# Editing a minibinder against a Bifidobacterium glutamine N5-methyltransferase

The target was glutamine N5-methyltransferase from Bifidobacterium: MAEIMTIKLGGRTNFVEEIPYGGGAKRSQYGWEEGMTEDQCWEAAQGWWRLEPGRAIRAKLALVLNNDSEVVAIGRIEGVVKGEDRLWLLGKQDATGYEQWLHKHVNRNRSQNPIAYFDEKRFVKPEDVTAETADIIIDDAKN

The starting design was a 63-residue minibinder: MDKEFFDRLMEIVSKLAKKGILVMIYYNKEKNSFKVVVIVDGKKGKKYFDDPDELLEYLEELL

Structure prediction before any mutation:
């Protein structure tokens, strides 16, 4: 059973922050704001999260959502680096095969948590997405 | 760990991922040590390092 991770970004001001387990490596971390590229959205979504490493690394895709739950980037998780409490996702922005999901919404993401996992079967297949499709998640398993 | 280490790590991890090899790294800041879990076909291998260069060499050998 494949799961899809969703990562909801907040609106944040920029700051320079060391990666806690990187020993001096630095990042500029932005929440989401209008005008960010897909690569920038993915970079903002890579950390720091309290996640279970095994579950995170098994996710088929990671969908990066803005404050309106719009998909603004799609990432592939290739690894993780975990310190004592929080982890950094290793991977790349790559929407190949799922471009139709970009700019659609995840059905108000029933979880208010920044990180939520959903069964892949709950998603509208990319080939079934049309201009009429607003939400790409099907809520039939919970009804 | 510095930027060069993370850049090298990300490059190697990306190449391993293309071969279906996934990597989890657990860093202990106080001991400056690493636990590396490598996953191939759902099977896990575990190895410990306290030298980041030895960690990178190990991952490179899997390529």
């Amino acid at each position: 059973m494949a799961e899809i991770m969703t990562i909801k970004l907040g609106g944040r001001t920029n700051f320079v922050e060391e990666i806690p387990y990187g020993g001096g490596a630095k990042r500029s971390q932005y929440g989401w704001e209008e005008g960010m590229t897909e690569d920038q959205c993915w970079e903002a979504a890579q950390g720091w999260w309290r996640l279970e490493p095994g579950r995170a690394i098994r996710a088929k895709l990671a969908l990066v959502l803005n404050n309106d739950s719009e998909v603004v980037a799609i990432g592939r998780i290739e690894g993780v680096v975990k310190g004592e409490d929080r982890l950094w996702l290793l991977g790349k922005q790559d929407a190949t095969g799922y471009e139709q999901w970009l700019h659609k919404h995840v059905n108000r993401n029933r979880s208010q948590n920044p990180i939520a996992y959903f069964d892949e079967k709950r998603f509208v297949k990319p080939e079934d997405v049309t201009a009429e499709t607003a939400d790409i998640i099907i809520d039939d398993a919970k009804n | 760990m510095d930027k060069e280490f993370f850049d090298r790590l990300m490059e190697i991890v990306s190449k391993l991922a293309k071969k279906g090899i996934l990597v989890m790294i657990y860093y202990n800041k106080e001991k400056n040590s690493f636990k590396v879990v490598v996953i191939v076909d759902g099977k896990k291998g575990k190895k410990y390092f306290d030298d980041p260069d030895e960690l990178l060499e190990y991952l490179e050998e899997l390529l």

All structures and outcomes here rest on computed predictions of the interface, not on measurements.

## I39T

Placed in the starting design, I39T shifted predicted binding unfavorably. I39, on the binder's second strand, had only grazed target I57, and threonine made no lasting contact. The smaller, more polar side chain may have left that hydrophobic spot less well covered. The starting design remained the running best.

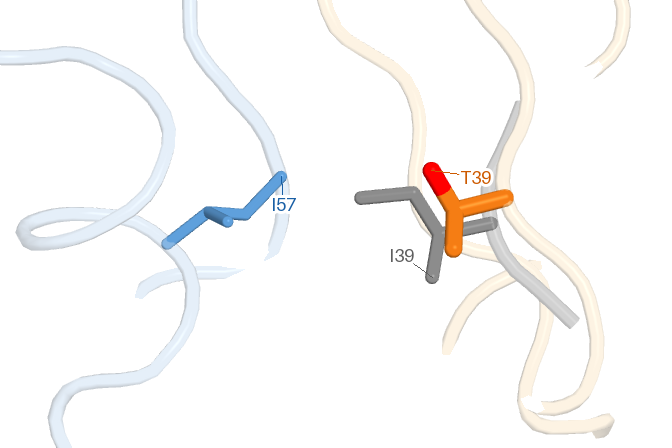
Binder edit I39T is shown near target I57, with the old side chain gray, the new one orange and the target blue. Dashes in these pictures mark polar contacts in a single prediction; the text goes by what most predictions agree on, which may be fewer bonds.

## L22V/Y26E/I39E

With L22V/Y26E/I39E present, the binder's hold was predicted to loosen greatly. On its first strand, L22 had rested against target I57 and E78, and Y26 against target P53 and K82, while binder I39 lay near target I57. The mutant could not be placed reliably and was dropped. Shortening the leucine and bringing carboxylates toward a nonpolar patch were both plausible costs, but their effects could not be separated.

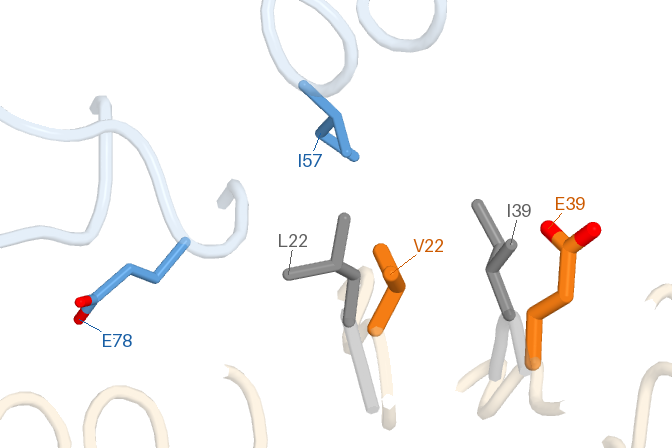
Binder edits L22V and I39E are shown with target I57 and E78.

## M1L

Under M1L, predicted binding improved. The binder's N-terminal methionine had brushed target G22, G23 and G24, whereas leucine settled against G23. Glycines leave their backbone exposed, and a less flexible hydrophobic side chain may have lain more steadily on that surface. Elsewhere, binder S14 lost its hydrogen bond to target E78, yet the mutant became the running best.

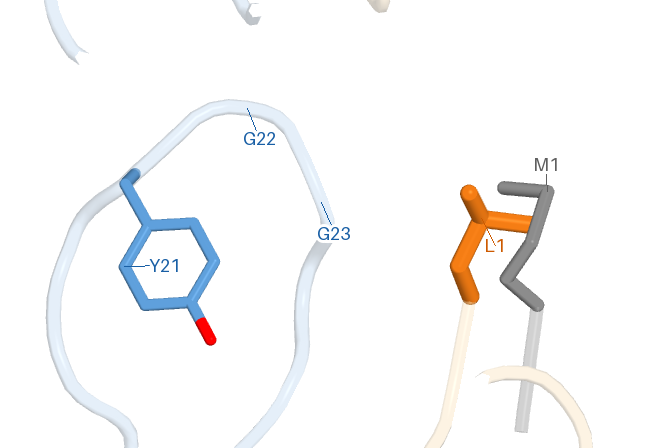
Binder edit M1L is shown with target Y21, G22 and G23.

## M24V

Introduced into the running best, M24V was about neutral for modelled binding. Binder M24 had reached from the first strand to target P53, I57 and V80. Valine gave up P53 but kept I57 and V80, suggesting that a short hydrophobic residue well suited to a strand was sufficient. The edit was not carried forward.

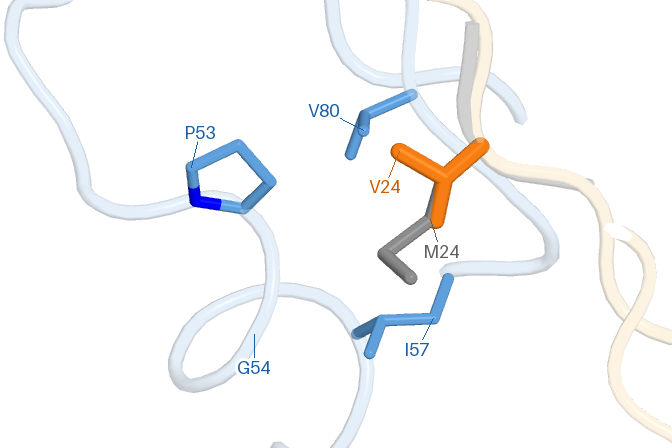
Binder edit M24V is shown with target P53, G54, I57 and V80.

## V23R

The predicted change in binding for V23R was a large decrease. Binder V23 had hydrogen-bonded to target V80, backbone to backbone, as part of a pairing between strands. The mutant had no dependable binding geometry. Arginine offers the same backbone groups, so the difficulty probably lay in accommodating its long, charged side chain beside the paired strands. Valine was retained.

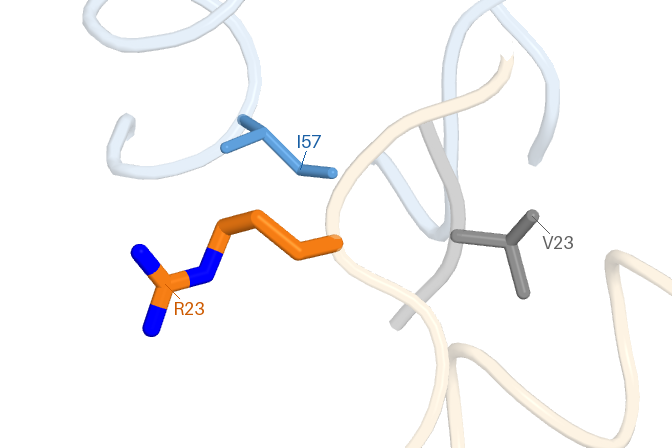
Binder edit V23R is shown near target I57, with the mutant laid onto the earlier design's pose.

## M24K/I25M/N28P

M24K/I25M/N28P shifted computed binding sharply for the worse. Binder M24 had covered target P53, I57 and V80, binder I25 had paired with the backbone of target V80 and K82 while leaning on V81, and binder N28 had skimmed target E84. The mutant's placement was uncertain, and it was discarded. Lysine's charge on a nonpolar patch, the loss of isoleucine's strand-favoring shape and proline's restricted backbone could each have contributed.

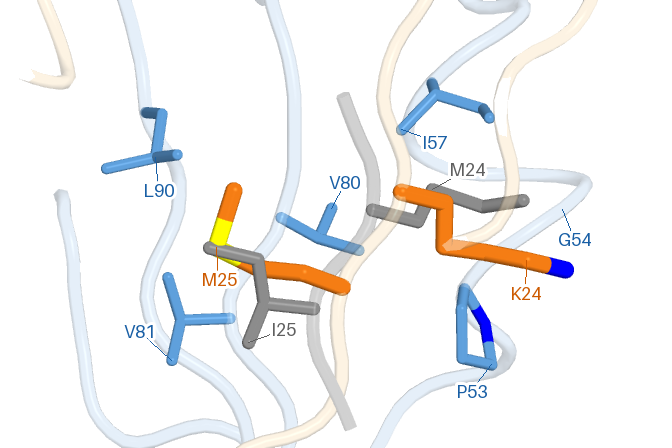
Binder edits M24K and I25M are shown with target P53, G54, I57, V80, V81 and L90.

## D2N/V13A/A17I

With D2N/V13A/A17I in place, the binder's grip was expected to weaken greatly. On its first helix, V13 had met target E78 and L90, and A17 had also met E78; binder D2 had no regular partner. No trustworthy complex emerged, and the edits were rejected. Removing bulk at one turn of the helix and adding it at the next may have spoiled the fit.

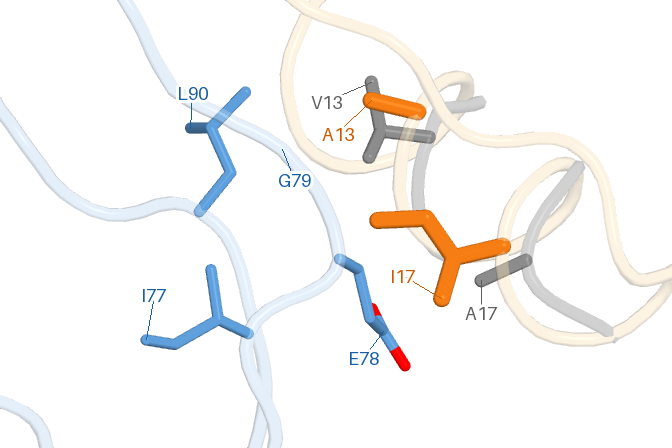
Binder edits V13A and A17I are shown with target I77, E78, G79 and L90, with the mutant laid onto the earlier design's pose.

## M24F/Y26N/Y27I

Predicted binding under M24F/Y26N/Y27I was severely impaired. Binder M24 and Y26 had together covered target P53, I57, V80 and K82, while the backbone of binder Y27 bonded to that of K82. The mutant found no convincing position and was set aside. Rigid phenylalanine may have fitted poorly where methionine could bend, or asparagine may have offered too little surface in place of tyrosine.

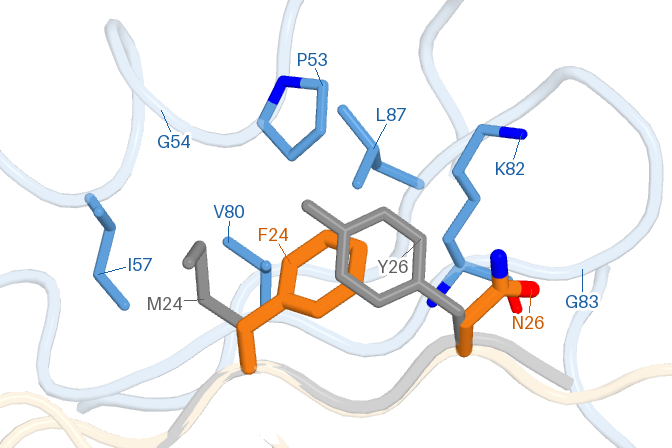
Binder edits M24F and Y26N are shown with target residues including P53, I57, V80 and K82.

## L22I/Y26V/Y27E

In the running best, L22I/Y26V/Y27E was a major setback for predicted binding. Binder I22 still met target E78 but lost I57, and binder V26 lost target P53 and scarcely reached K82. Binder E27 kept the backbone bond to K82. Thinner side-chain packing was thus a likely cause, although the new charge could also have mattered. None of the edits was kept.

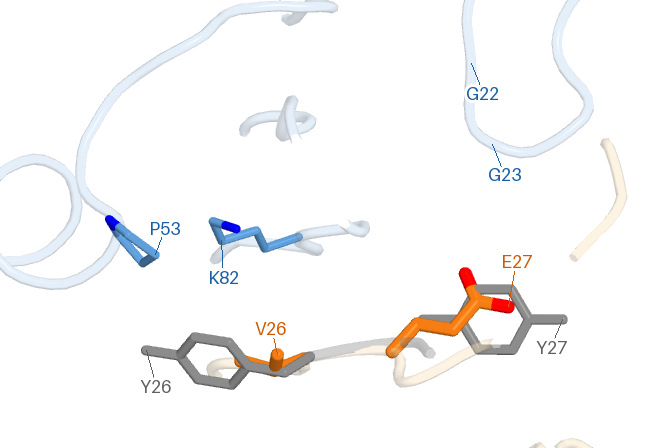
Binder edits Y27E and Y26V are shown with target G22, G23, P53 and K82.

## V13I/E30Y/I39V

For V13I/E30Y/I39V, the computed change in binding was a steep decrease. Binder V13 had sat against target E78 and L90, and binder I39 at the edge of target I57. Replacing binder E30 removed a negative charge near target E84, which might have seemed helpful, yet the mutant had no reliable pose and was dropped. Crowding at binder position 13 was possible, but the contacts did not establish a cause.

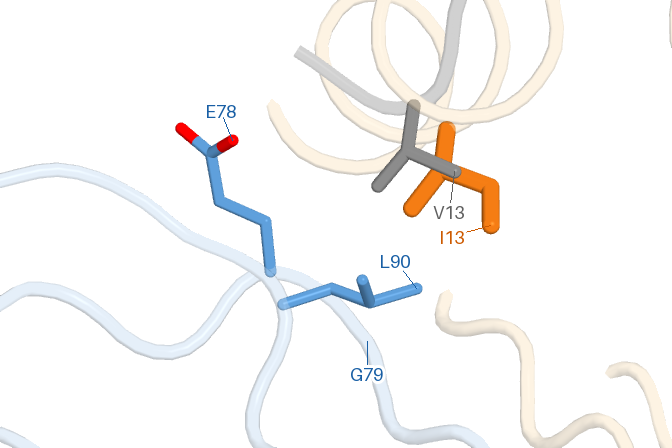
Binder edit V13I is shown with target E78, G79 and L90.

## L1Q/I25N/Y26V

L1Q/I25N/Y26V moved predicted binding strongly in the unfavorable direction. Binder L1 had lain on target G23, binder I25 on target V81 within the strand pairing, and binder Y26 on target P53 and K82. The new arrangement was too uncertain to interpret. All these edits reduced nonpolar surface, and asparagine may also have unsettled the strand. The running best stood.

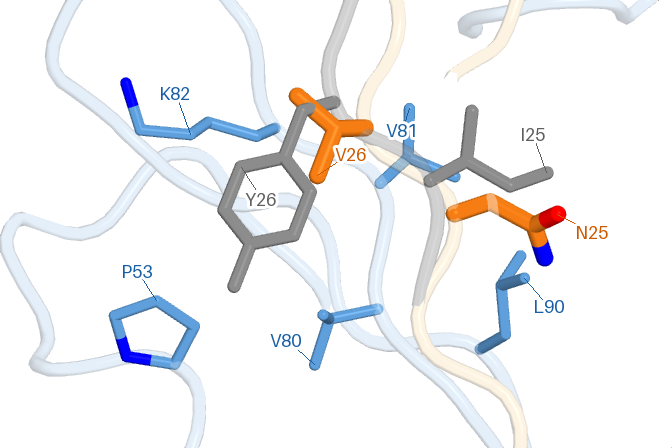
Binder edits I25N and Y26V are shown with target P53, V80, V81, K82 and L90.

## A17M

Once A17M was present, the binder's modelled hold loosened markedly. Binder A17 had fitted against target E78, which methionine hardly touched. The binder shifted on the target, and its L22 lost contact with target I57 and E78. The site apparently had little room for a longer side chain, a reading consistent with the earlier mutant containing A17I. Alanine stayed.

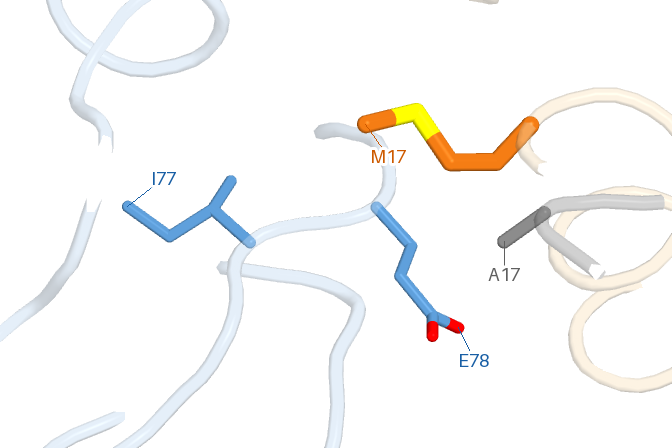
Binder edit A17M is shown with target I77 and E78.

## S14H

Under S14H, computed binding was improved. Binder S14 had only a glancing contact with target E78 in the running best. Histidine hydrogen-bonded to E78 and lay against both it and target K92, probably because its ring combined greater reach with a polar group. Binder V23 also gained a backbone hydrogen bond to target E78. S14H joined M1L in the running best.

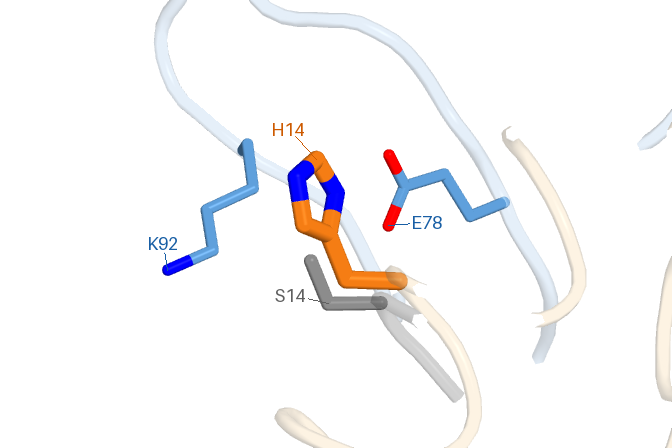
Binder edit S14H is shown with target E78 and K92.

## M10R/Y27V/E60N

Introduced together, M10R/Y27V/E60N brought an improvement in predicted binding. Binder M10 had rested on target L90 and G91, whereas arginine only brushed L90. Binder V27 preserved the backbone bond to target K82, and position 60, on the binder's second helix, had no steady target contact before or after. These contacts did not explain the gain, though valine's preference for strands may have helped. All three edits were carried forward.

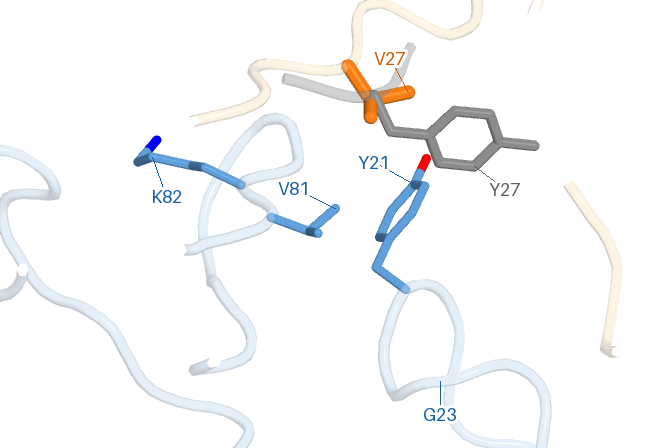
Binder edit Y27V is shown with target Y21, G23, V81 and K82.

## L9W/R10Q/L22S

The modelled effect of L9W/R10Q/L22S was a large decrease in binding. Binder L9 had pressed on target L90, which binder R10 grazed, and binder L22 had spanned target I57 and E78. None of the replacements kept a stable contact, the binder moved, and its V23 lost the backbone bond to target E78. Tryptophan's bulk or serine's lack of hydrophobic surface could have driven the movement. The mutant was discarded.

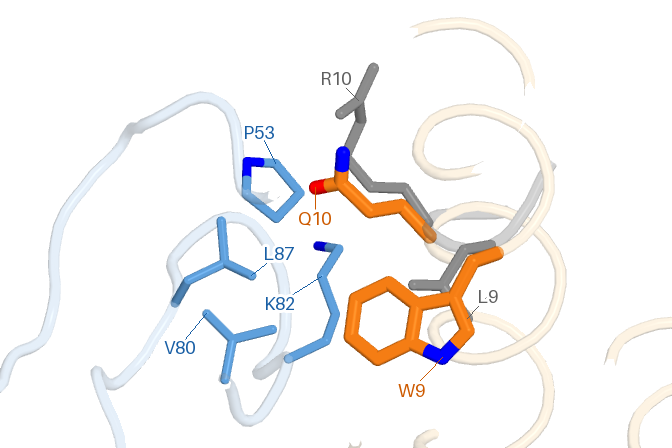
Binder edits R10Q and L9W are shown with target P53, V80, K82 and L87, with the old binder laid onto the new pose.

## Y26F

Placed in the running best, Y26F left predicted binding about where it was. Phenylalanine lay against target P53 and K82 just as tyrosine had. This suggested that the ring supplied the useful surface, facing the nonpolar carbons of proline and lysine, while the hydroxyl added little. Tyrosine was retained.

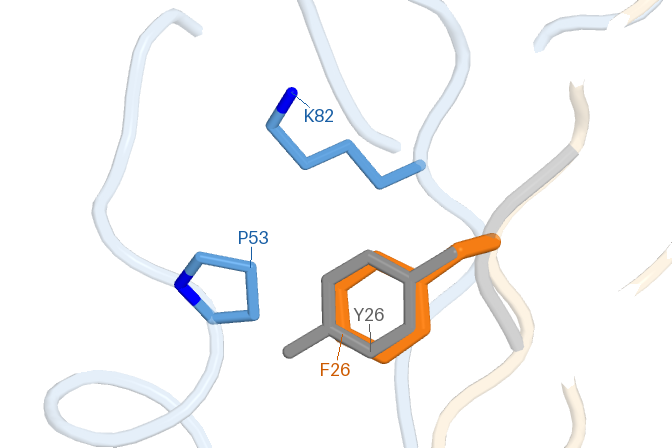
Binder edit Y26F is shown with target P53 and K82.

## K46I

With K46I present, the binder's grip was predicted to hold roughly steady. Neither lysine nor isoleucine at this position on the binder's third strand made a persistent target contact, which probably explained why losing the charge mattered little. The edit was not adopted.

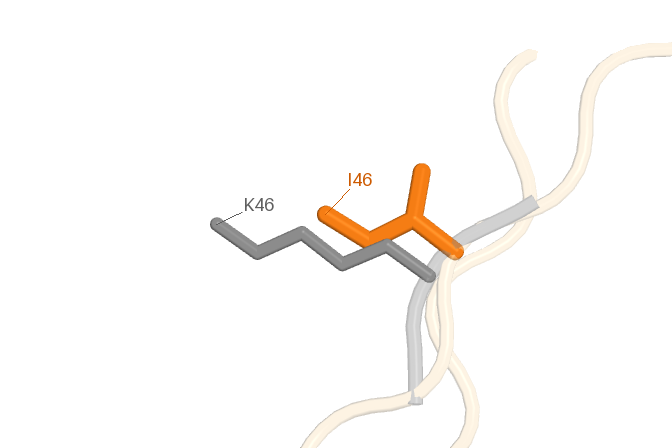
Binder edit K46I is shown, with no target residue close enough to be drawn.

## E54K

Predicted binding under E54K was essentially preserved. Position 54, on the binder's second helix, had no lasting target contact with either side chain, so the charge reversal was presumably too remote to matter. The running best was unchanged.

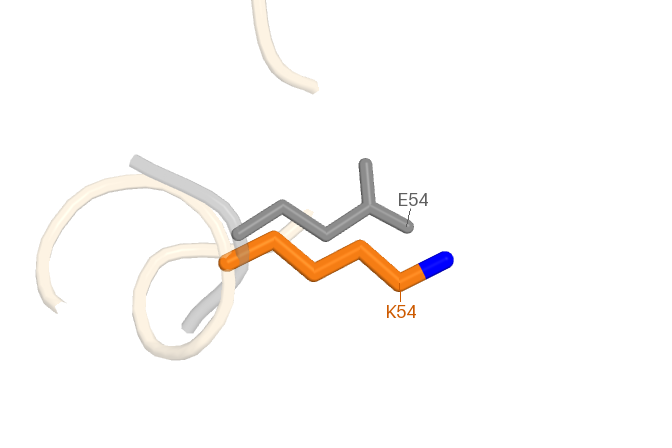
Binder edit E54K is shown, with no target residue near enough to appear.

## The design carrying M1L/M10R/S14H/Y27V/E60N

The overall best design had this sequence: LDKEFFDRLREIVHKLAKKGILVMIYVNKEKNSFKVVVIVDGKKGKKYFDDPDELLEYLNELL

Its predicted binding was far better than that of the starting design, and its interface was modelled with confidence.

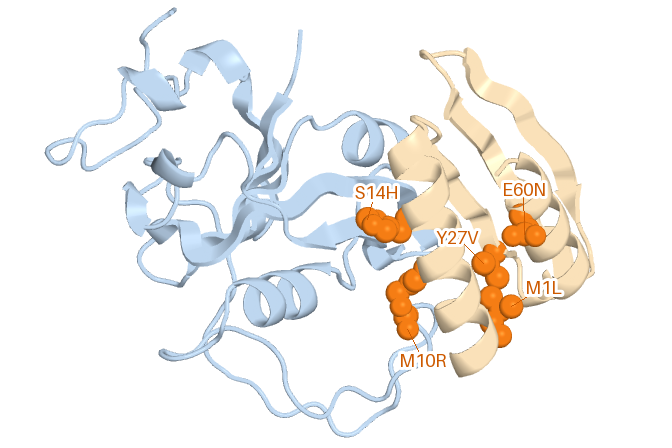
The whole final complex is shown with the target pale blue, the binder pale orange and the side chains that differ from the start as orange spheres.

## What the target wanted from a binder

The predictions favored a binder strand paired with a target strand, with binder V23, I25 and V27 making backbone hydrogen bonds along target E78, V80 and K82. Hydrophobic, β-branched residues suited these positions. Between them, binder L22, M24 and Y26 covered the surface around target P53 and I57, assisted by binder I39. Leucine appeared to suit position 22, methionine or valine served at 24, tyrosine or phenylalanine at 26, and isoleucine was preferred to threonine at 39.

On the binder's first helix, the predictions favored aliphatic L9 and V13 against target L90, a small A17 against target E78, and a histidine at 14 able to hydrogen-bond to E78 and reach target K92. Near the binder's N-terminus, nonpolar L1 and F6 lay against the target's Y21 loop.

The clearest things to avoid were arginine at binder position 23 and a long side chain at 17. Mutants that put charged or small polar residues at binder positions 22 and 24 to 26, or resized 9 or 13, also had much weaker predicted binding, although those edits always came with others and could not be blamed individually.